This site asks an antibody to cover two kinds of chemistry at once: a helical surface rich in small and aliphatic side chains, and an adjoining helix end and loop that present charges, backbone polar groups and a tyrosine. The target is a DUF982 domain-containing protein from Mesorhizobium, and the binder is an antibody Fv.

Target sequence: MNATTFSSPVFVKDGNCIVREIVSIDGAIDFLEQWPESRRDLIHETALKACYDAHDGYRPVSVVRKAFISFAKRACILEDPTSVVPWIAPSKSGSGTVGV

Starting Fv: VH: EVQLQQSGAEIVRSGASVKLSCAASGFTFGLYDMHWVKQRPEQGLEWIGWIIPLFGITAYAPKFQGKATMTADTSSNTAYLQLSRLTSEDTAVYFCNGYLLKRGRGPLDYWGQGTTLTVSS VL: DVLMTQTPLSLPVSLGDQASISCRSSQSVLSSNGINFLEWYLQKPGQSPKLLIYKASNRYSGVPDRFSGSGSGTDFTLKISRVEAEDLGVYYCFQKRHSPYTFGGGTKLEIK

This is the structural model for those sequences.
């Protein structure tokens, strides 16, 4: 495992039908830099700063993972890996969430 | 004006706990790393840890793991240091420090005035 | 833990002299991006520490240009070109590359 790789992936919603797997500092930066400008706030700024600090060698990757999870929770996009619907019904897998 | 105002001097019995405070004004508290530093005359300066106030994420020096607990309240812009099971080794001045490093710019570095803790037997 | 060794422990000077303080770390504080996470602080009696130098060589805002920092990796130097009375106190180096962050033992700058 290199110095920029998370100890385990973080899964986040990206639109209605997509769950993204974020595995590294660079992946977290890419996600945060693409975050809608209208939704950028202190929580987004703090998470992005943690990522840049780690990219510059100032901060451990484990802290970045925690910060990104905190951002994802506050943005209501964090996915629990155990909540992923198994491939049983193709129409369900198209949304990223299971409707009732 | 930027200030870090620490709570007043404390005299506390051995075995008890104490909670020291560090109130920030004049800056956006949530962006700063908040550090705590212990100073004993014979020991110089010792770094206790830091907290990211907005997320509650902490790092501690190993010798303070289990001794110190850092928390922060972003609604009151206040950082806290709780010290447990106090002994004479805990008698010291405790400083808080707010530190923000921006890419392409120099840091912002602010210190509280220090709080003197005396642990009586 | 990274051990930070300062020399000398006490540095008596006359006002107007040049002063030089050494700090050595037991591990490199140079990051893969070429940043030395090394700071210098001055603490006067009864005061909190004040940042002088960050990233080994950059003066903090408001710090007079008679202060300069140099060095990389494990060997660092703080120089004061012309010591003034307000410069007296204890100087600390501080590394922020490796957790736990550690201070040097201090160097007391005092009048001869």
């Amino acid at each position: 495992m290199n110095a920029t790789t998370f100890s385990s992936p973080v899964f986040v919603k990206d639109g209605n039908c997509i769950v993204r797997e974020i595995v590294s500092i660079d992946g977290a930066i890419d996600f945060l830099e693409q975050w809608p400008e209208s939704r950028r706030d202190l929580i987004h700024e703090t998470a992005l700063k943690a990522c840049y600090d780690a990219h510059d060698g100032y901060r451990p990757v484990s802290v970045v993972r925690k910060a990104f999870i905190s951002f994802a929770k506050r943005a209501c996009i964090l996915e629990d890996p155990t909540s992923v619907v198994p491939w049983i019904a193709p129409s369900k897998s198209g949304s990223g969430t299971v409707g009732v | 004006e930027v200030q870090l105002q620490q709570s007043g001097a404390e005299i506390v019995r051995s075995g008890a706990s104490v909670k020291l405070s560090c109130a920030a004004s004049g800056f956006t508290f949530g962006l700063y790393d908040m550090h705590w530093v212990k100073q004993r005359p014979e020991q110089g300066l010792e770094w206790i840890g830091w907290i990211i106030p907005l997320f509650g994420i902490t790092a501690y020096a190993p010798k303070f793991q289990g001794k110190a607990t850092m928390t922060a309240d972003t609604s009151s812009n206040t950082a806290y240091l709780q010290l447990s099971r106090l002994t004479s080794e805990d008698t010291a001045v405790y400083f808080c420090n707010g530190y923000l490093l921006k890419r392409g710019r120099g840091p912002l570095d602010y210190w509280g005035q220090g709080t003197t803790l005396t642990v009586s037997s | 833990d990274v051990l930070m060794t300062q020399t000398p422990l006490s540095l008596p000077v006359s006002l107007g002299d040049q002063a030089s303080i050494s700090c050595r770390s037991s591990q490199s504080v140079l990051s893969s991006n070429g940043i030395n996470f090394l700071e210098w602080y001055l603490q006067k009696p009864g005061q909190s520490p004040k940042l002088l130098i960050y990233k080994a060589s950059n003066r903090y805002s408001g710090v007079p240009d008679r202060f300069s920092g140099s060095g990389s990796g494990t060997d660092f130097t703080l120089k004061i070109s012309r010591v003034e009375a307000e410069d007296l106190g204890v100087y600390y180096c501080f590394q922020k590359r490796h957790s736990p962050y550690t201070f040097g033992g201090g160097t007391k700058l005092e009048i001869k």

All structures and outcomes here are computed, and none has been checked by experiment. Numbering is sequential along each chain. Each mutant is built on the template, the best design so far.

## Mutant 1

The mutations are heavy-chain H35->R/light-chain N33->Q. H35 has no stable target contact, while N33 hydrogen-bonds to the target H55 backbone and rests against D56. Where both are made, predicted affinity is about preserved, and the template stays. R35 grazes target Y58, and Q33 lies against target H55 and D56 without the hydrogen bond. New bonds elsewhere, including light-chain S31 to the target D56 backbone, may offset that loss.

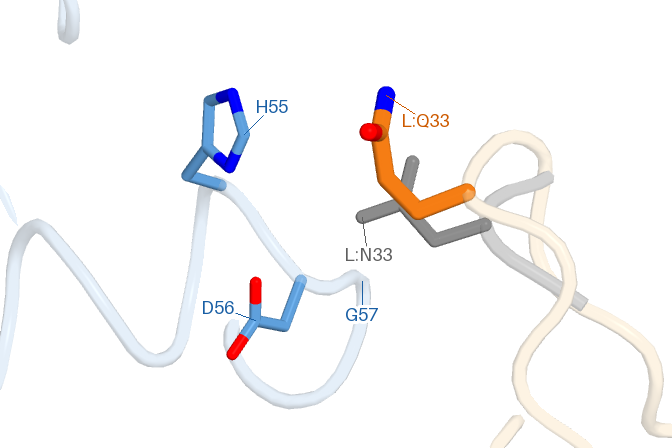
Light-chain N33->Q beside target H55, D56 and G57, with the old side chain gray, the new one orange and target residues blue. In every panel, a dashed line is a polar contact in that particular model; some don't hold up in repeat predictions, and the text doesn't count them.

## Mutant 2

Heavy-chain F55->Y/light-chain F37->L changes two rings. F55 contacts target I43, T46, A47, A67 and S70, and F37 covers target G57 and Y58. Following these mutations, the complex shows severely impaired predicted binding. No reliable pose emerges. A hydroxyl may suit the largely nonpolar helical patch poorly, but the leucine could also be responsible.

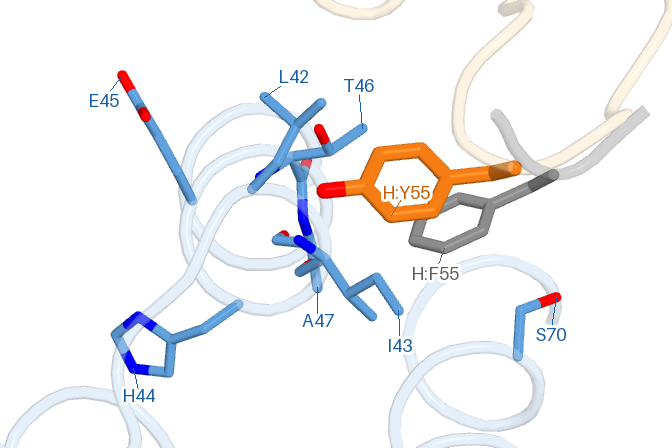
Heavy-chain F55->Y, placed on the template's pose, near target I43, T46, A47 and S70.

## Mutant 3

In heavy-chain L31->R/D33->K, the old leucine touches target L42 and E45, and the aspartate forms a salt bridge with target R59. This variant is predicted to bind far less tightly than the template. Its placement is uncertain, but a lysine facing R59 plausibly turns attraction into repulsion.

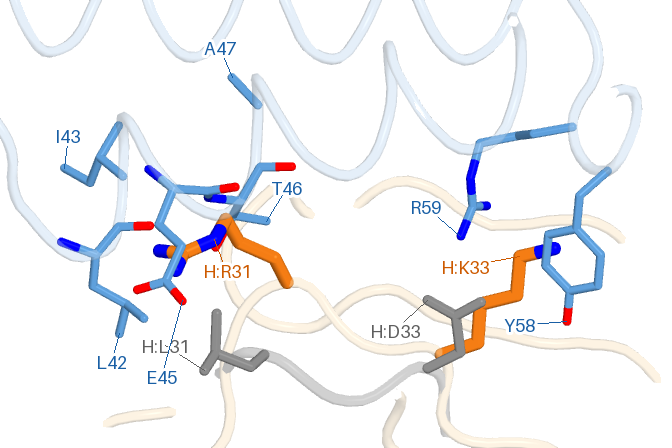
Heavy-chain L31->R/D33->K, placed on the template's pose, near target L42, E45 and R59.

## Mutant 4

Heavy-chain D33->W/light-chain N33->H replaces the partners of target R59 and the target H55 backbone, respectively. The model estimates that the pair greatly diminishes binding. It gives no dependable pose, though exchanging a small counter-charge for a bulky indole is a likely cost.

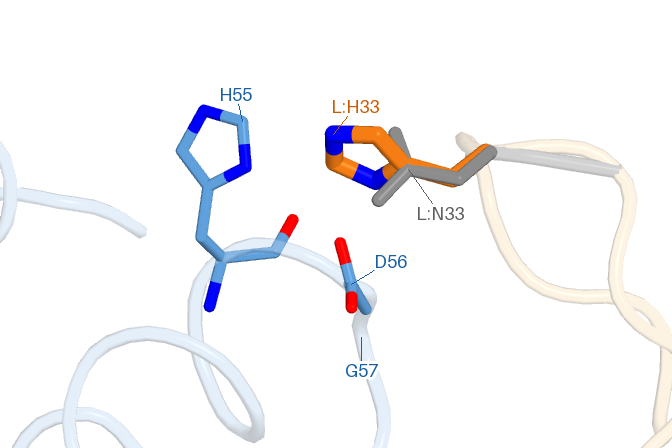
Light-chain N33->H, overlaid on the template's pose, beside target H55, D56 and G57.

## Mutant 5

In heavy-chain R103->Y/light-chain F37->Y, the arginine lies against target Y52 and pairs with D56, while the phenylalanine covers target G57 and Y58. Where both become tyrosine, modelled affinity holds roughly level, and the template stays. Y103 only brushes its former partners, but Y37 adds a hydrogen bond to the target D56 backbone. The backbones of heavy-chain L54 and L101 also bond to target R74 and K49. These gains may balance the lost salt bridge.

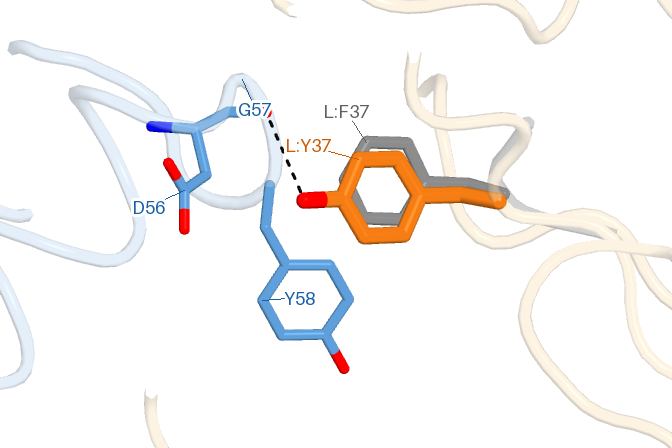
Light-chain F37->Y beside target D56, G57 and Y58.

## Mutant 6

Heavy-chain D33->G/light-chain Y101->V alters the aspartate paired with target R59 and a tyrosine that grazes target Y58. Following these mutations, computed binding is badly impaired. No trustworthy pose results. Three different replacements of heavy-chain D33 now fare badly, suggesting that its salt bridge matters, although each comes with a second mutation.

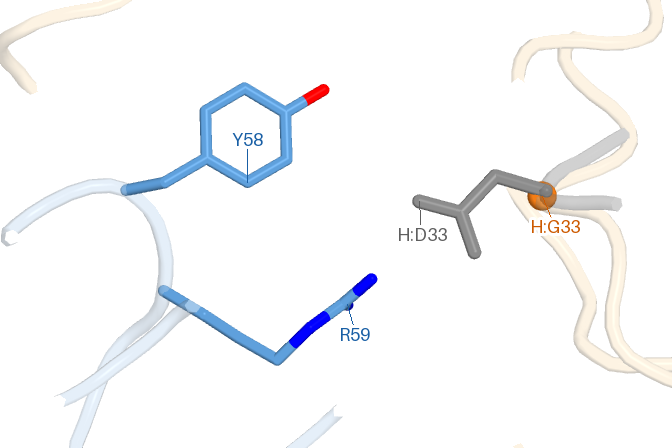
Heavy-chain D33->G, overlaid on the template's pose, near target Y58 and R59.

## Mutant 7

Heavy-chain I52->M changes a CDR-H2 residue that rests against target R59. The variant is predicted to bind more tightly than the template, and replaces it. M52 keeps the R59 contact, and the heavy-chain L101 backbone gains a hydrogen bond to target K49. Unbranched, flexible methionine may fit better along the arginine's aliphatic stem.

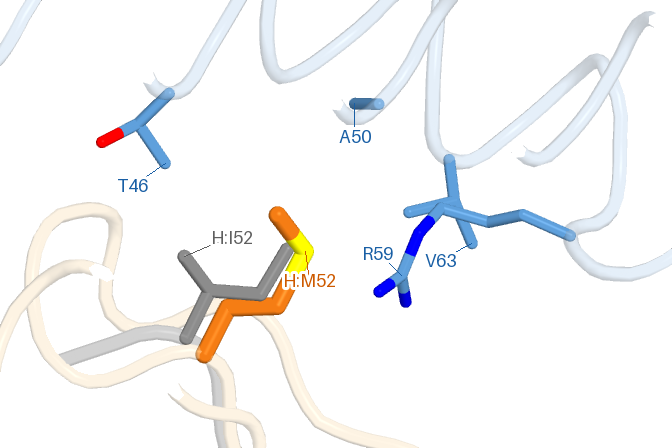
Heavy-chain I52->M among target T46, A50, R59 and V63.

## Mutant 8

Heavy-chain M52->I/light-chain K96->A restores isoleucine beside target R59 and trims a lysine with no lasting target contact in this template. The model estimates that this diminishes binding. I52 still touches R59 and A96 makes no stable contact, but the bond from heavy-chain L101 to target K49 disappears. This mirrors mutant 7, making the reversion the likelier cause.

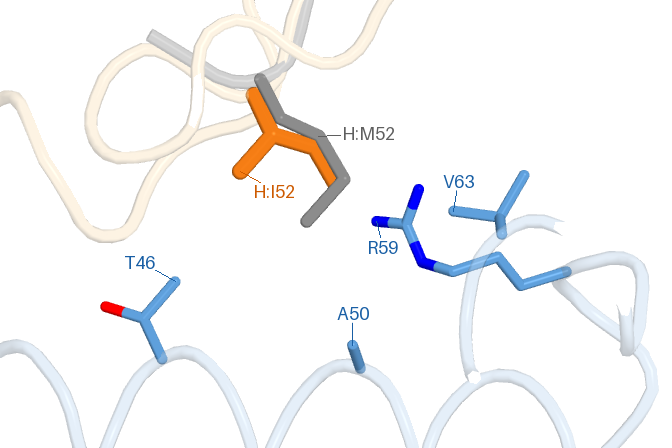
Heavy-chain M52->I among target T46, A50, R59 and V63.

## Mutant 9

Heavy-chain M52->D puts an acid in place of the methionine lying against target R59. Where this is done, predicted affinity falls steeply. The pose is unresolved. Despite the nearby positive charge, the position seems to need nonpolar packing, perhaps because heavy-chain D33 already supplies the counter-charge.

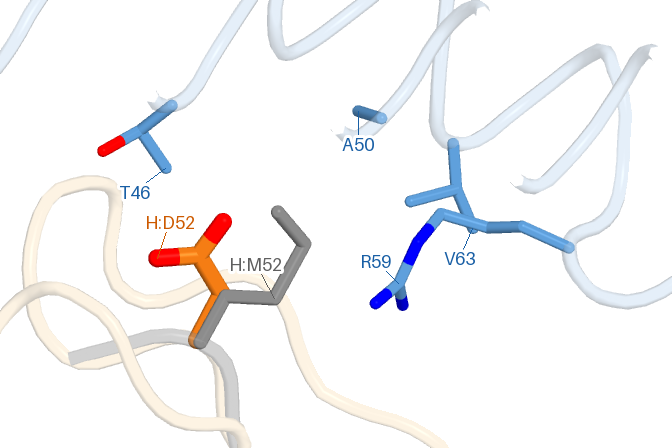
Heavy-chain M52->D, placed on the template's pose, among target T46, A50, R59 and V63.

## Mutant 10

In light-chain N33->Q/K96->S, the asparagine currently bonds to the backbone of target H55 and D56, and the lysine has no persistent partner. Following these mutations, the complex shows improved predicted binding, and both enter the template. Q33 rests on target D56 and S96 grazes target Y58, while light-chain S31 and R97 gain hydrogen bonds to the target backbone at D56 and G57. The light-chain loops may settle better, but neither mutation is tested alone.

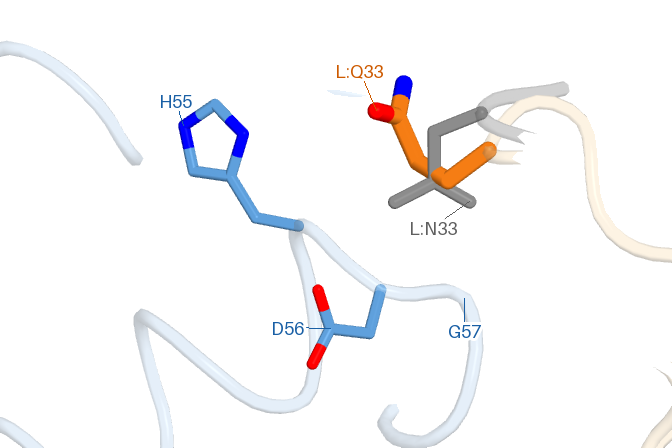
Light-chain N33->Q beside target H55, D56 and G57.

## Mutant 11

Heavy-chain L31->F/Y99->D changes a leucine touching target L42, E45 and T46, and a tyrosine set against target Y58. The variant is expected to bind far less tightly than the template. F31 additionally reaches target K49, but D99 loses Y58, and heavy-chain L100 and L101 lose their hold on K49 and Y58. Disruption of CDR-H3 packing is the probable cost.

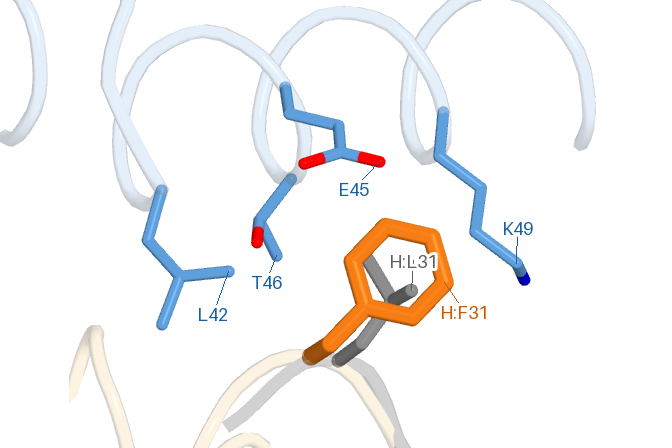
Heavy-chain L31->F near target L42, E45, T46 and K49.

## Mutant 12

Light-chain F37->L replaces the ring that now spans target D56, G57 and Y58. The model estimates that it diminishes binding. L37 reaches only Y58, and light-chain R97 loses its bond to the target G57 backbone. A flat ring probably covers this glycine-containing turn better than a branched side chain can.

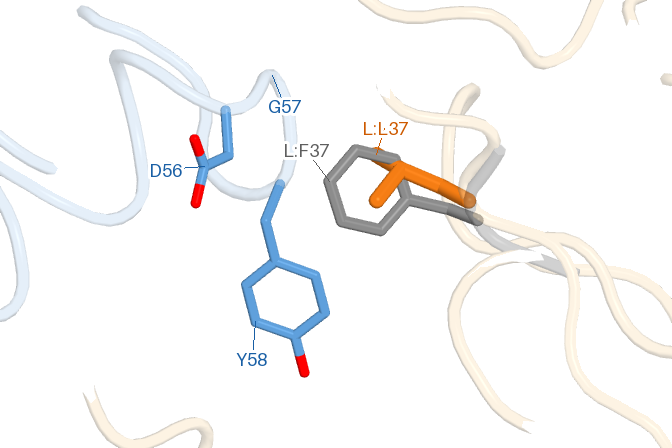
Light-chain F37->L beside target D56, G57 and Y58.

## Mutant 13

In heavy-chain M34->F/M52->I, the first methionine has no regular target contact and the second lies against target R59. Where both are replaced, computed affinity drops sharply. I52 retains R59, but heavy-chain L101 loses its bond to target K49, and heavy-chain L31 leaves target T46. F34 stays off the interface, so it may compound the reversion by distorting CDR-H1 from within.

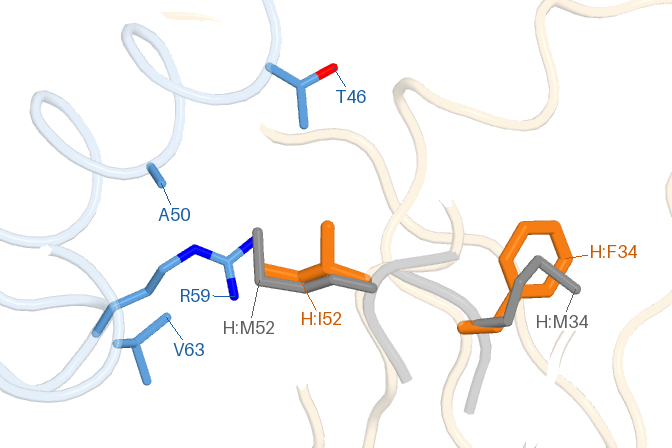
Heavy-chain M34->F/M52->I with target T46, A50, R59 and V63.

## Mutant 14

Heavy-chain T28->F/L31->F enlarges two residues that touch target L42, with L31 also meeting target E45 and T46. Following these mutations, modelled binding is strongly impaired. F28 scarcely reaches L42, and F31 loses T46. Two rings may be too bulky to sit close against this helix.

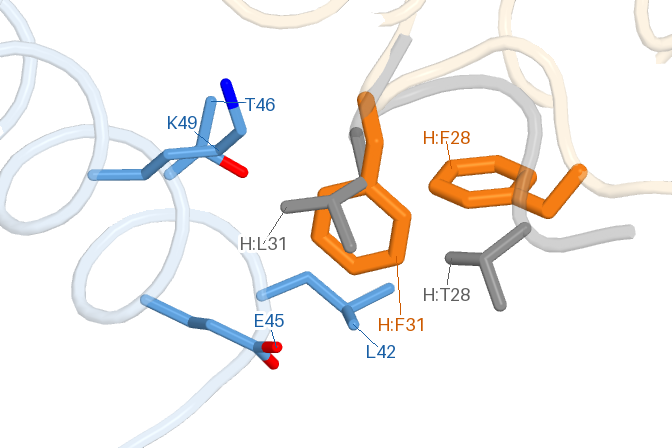
Heavy-chain T28->F/L31->F near target L42, E45, T46 and K49.

## Mutant 15

In heavy-chain H35->Q/light-chain S31->R, the histidine grazes target Y58 and the serine bonds to the target D56 backbone. The variant is predicted to bind much less tightly than the template. Q35 has no stable contact, and R31 bonds to the target G57 backbone instead. Light-chain I35 and F37 leave target D56, and heavy-chain Y99 leaves target Y58, suggesting that the longer side chain shifts how the loop is held.

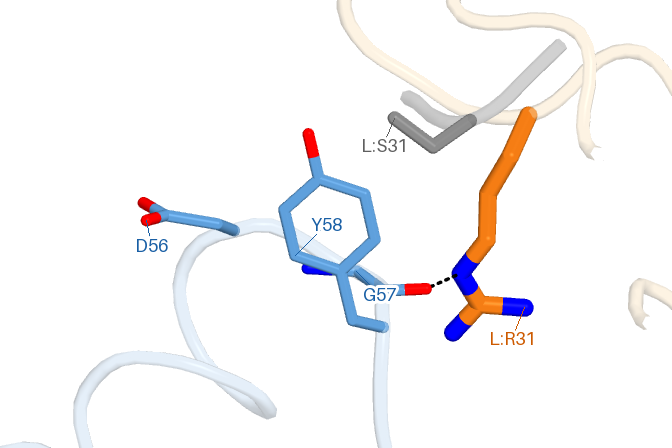
Light-chain S31->R beside target D56, G57 and Y58.

## Mutant 16

Heavy-chain T28->I/W50->L changes residues touching target L42 and V63, respectively. The model estimates that this greatly diminishes binding. I28 keeps L42, whereas L50 no longer reaches V63. Loss of the large indole is the likelier cause, though it is not isolated.

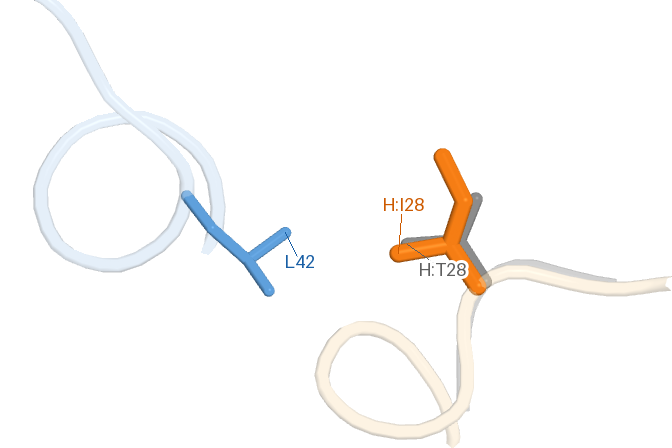
Heavy-chain T28->I beside target L42.

## Mutant 17

Heavy-chain H35->R/light-chain F37->Y changes the histidine brushing target Y58 and the ring covering target D56, G57 and Y58. Where both are made, predicted affinity climbs, and this mutant becomes the template. R35 hydrogen-bonds to Y58, while Y37 keeps the ring contacts and bonds to the D56 backbone. Adding polar bonds without giving up packing probably explains the gain. Each mutation appeared earlier in a neutral pair, so context seems to matter.

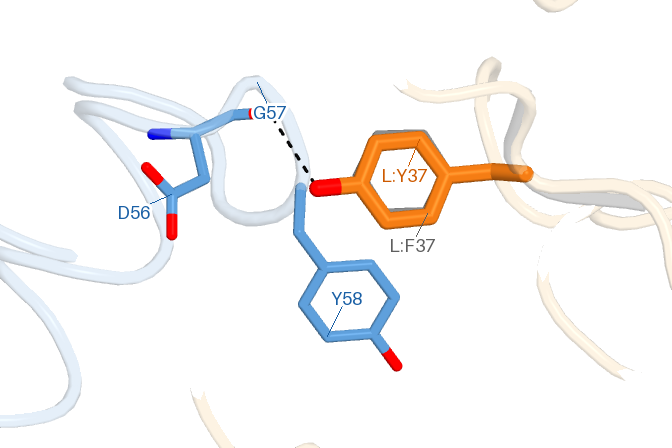
Light-chain F37->Y beside target D56, G57 and Y58.

## Mutant 18

In heavy-chain L100->F/light-chain Y37->R, the leucine touches target K49, and the tyrosine covers target D56 to Y58 and bonds to the D56 backbone. Following these mutations, the complex shows impaired predicted binding. F100 retains K49. R37 forms a salt bridge with target D56, but heavy-chain R103 loses its own, and light-chain positions 31 and 37 lose their bonds to that residue's backbone. The two arginines may compete for one carboxylate.

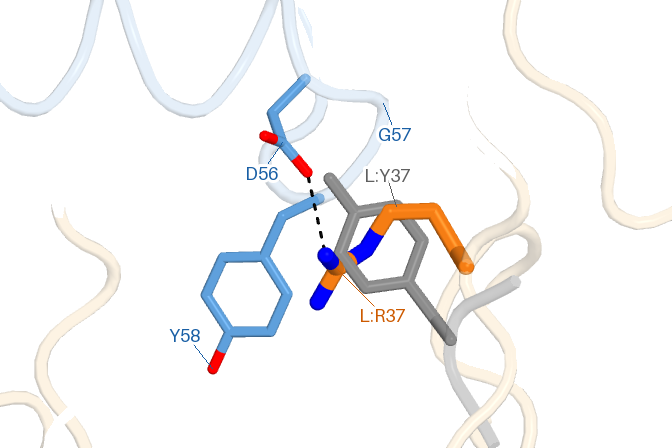
Light-chain Y37->R beside target D56, G57 and Y58.

## The resulting design

Mutant 17 is the best overall, with far better predicted binding than the start and a confidently modelled interface. It carries heavy-chain H35->R/I52->M and light-chain N33->Q/F37->Y/K96->S.

Final Fv: VH: EVQLQQSGAEIVRSGASVKLSCAASGFTFGLYDMRWVKQRPEQGLEWIGWIMPLFGITAYAPKFQGKATMTADTSSNTAYLQLSRLTSEDTAVYFCNGYLLKRGRGPLDYWGQGTTLTVSS VL: DVLMTQTPLSLPVSLGDQASISCRSSQSVLSSQGINYLEWYLQKPGQSPKLLIYKASNRYSGVPDRFSGSGSGTDFTLKISRVEAEDLGVYYCFQSRHSPYTFGGGTKLEIK

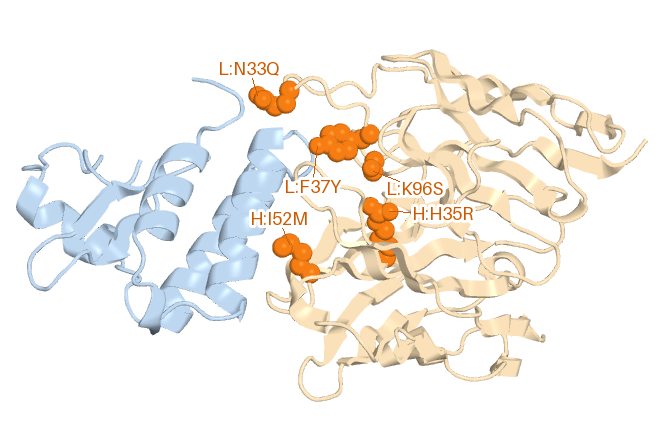
The whole final complex, with the target pale blue, the binder pale orange and side chains that differ from the start as orange spheres.

## What this target wants

On the helices, the predictions favor close nonpolar packing: heavy-chain L31, L54, F55 and I57 over target L42, I43, T46, A47 and A67, with heavy-chain W50 on target V63. At target R59, they favor an acid at heavy-chain 33 and a flexible methionine at heavy-chain 52.

Around target D56 to Y58, they favor an aromatic ring at light-chain 37, best as tyrosine together with heavy-chain R35. Light-chain S31 and R97 supply hydrogen bonds to the target backbone, and heavy-chain R103 pairs with the D56 side chain.

Single mutations argue against aspartate at heavy-chain 52 and leucine at light-chain 37. Paired mutations argue, less specifically, against replacing heavy-chain D33, W50 or Y99, crowding CDR-H1 with more aromatic rings, or bringing another arginine up to target D56.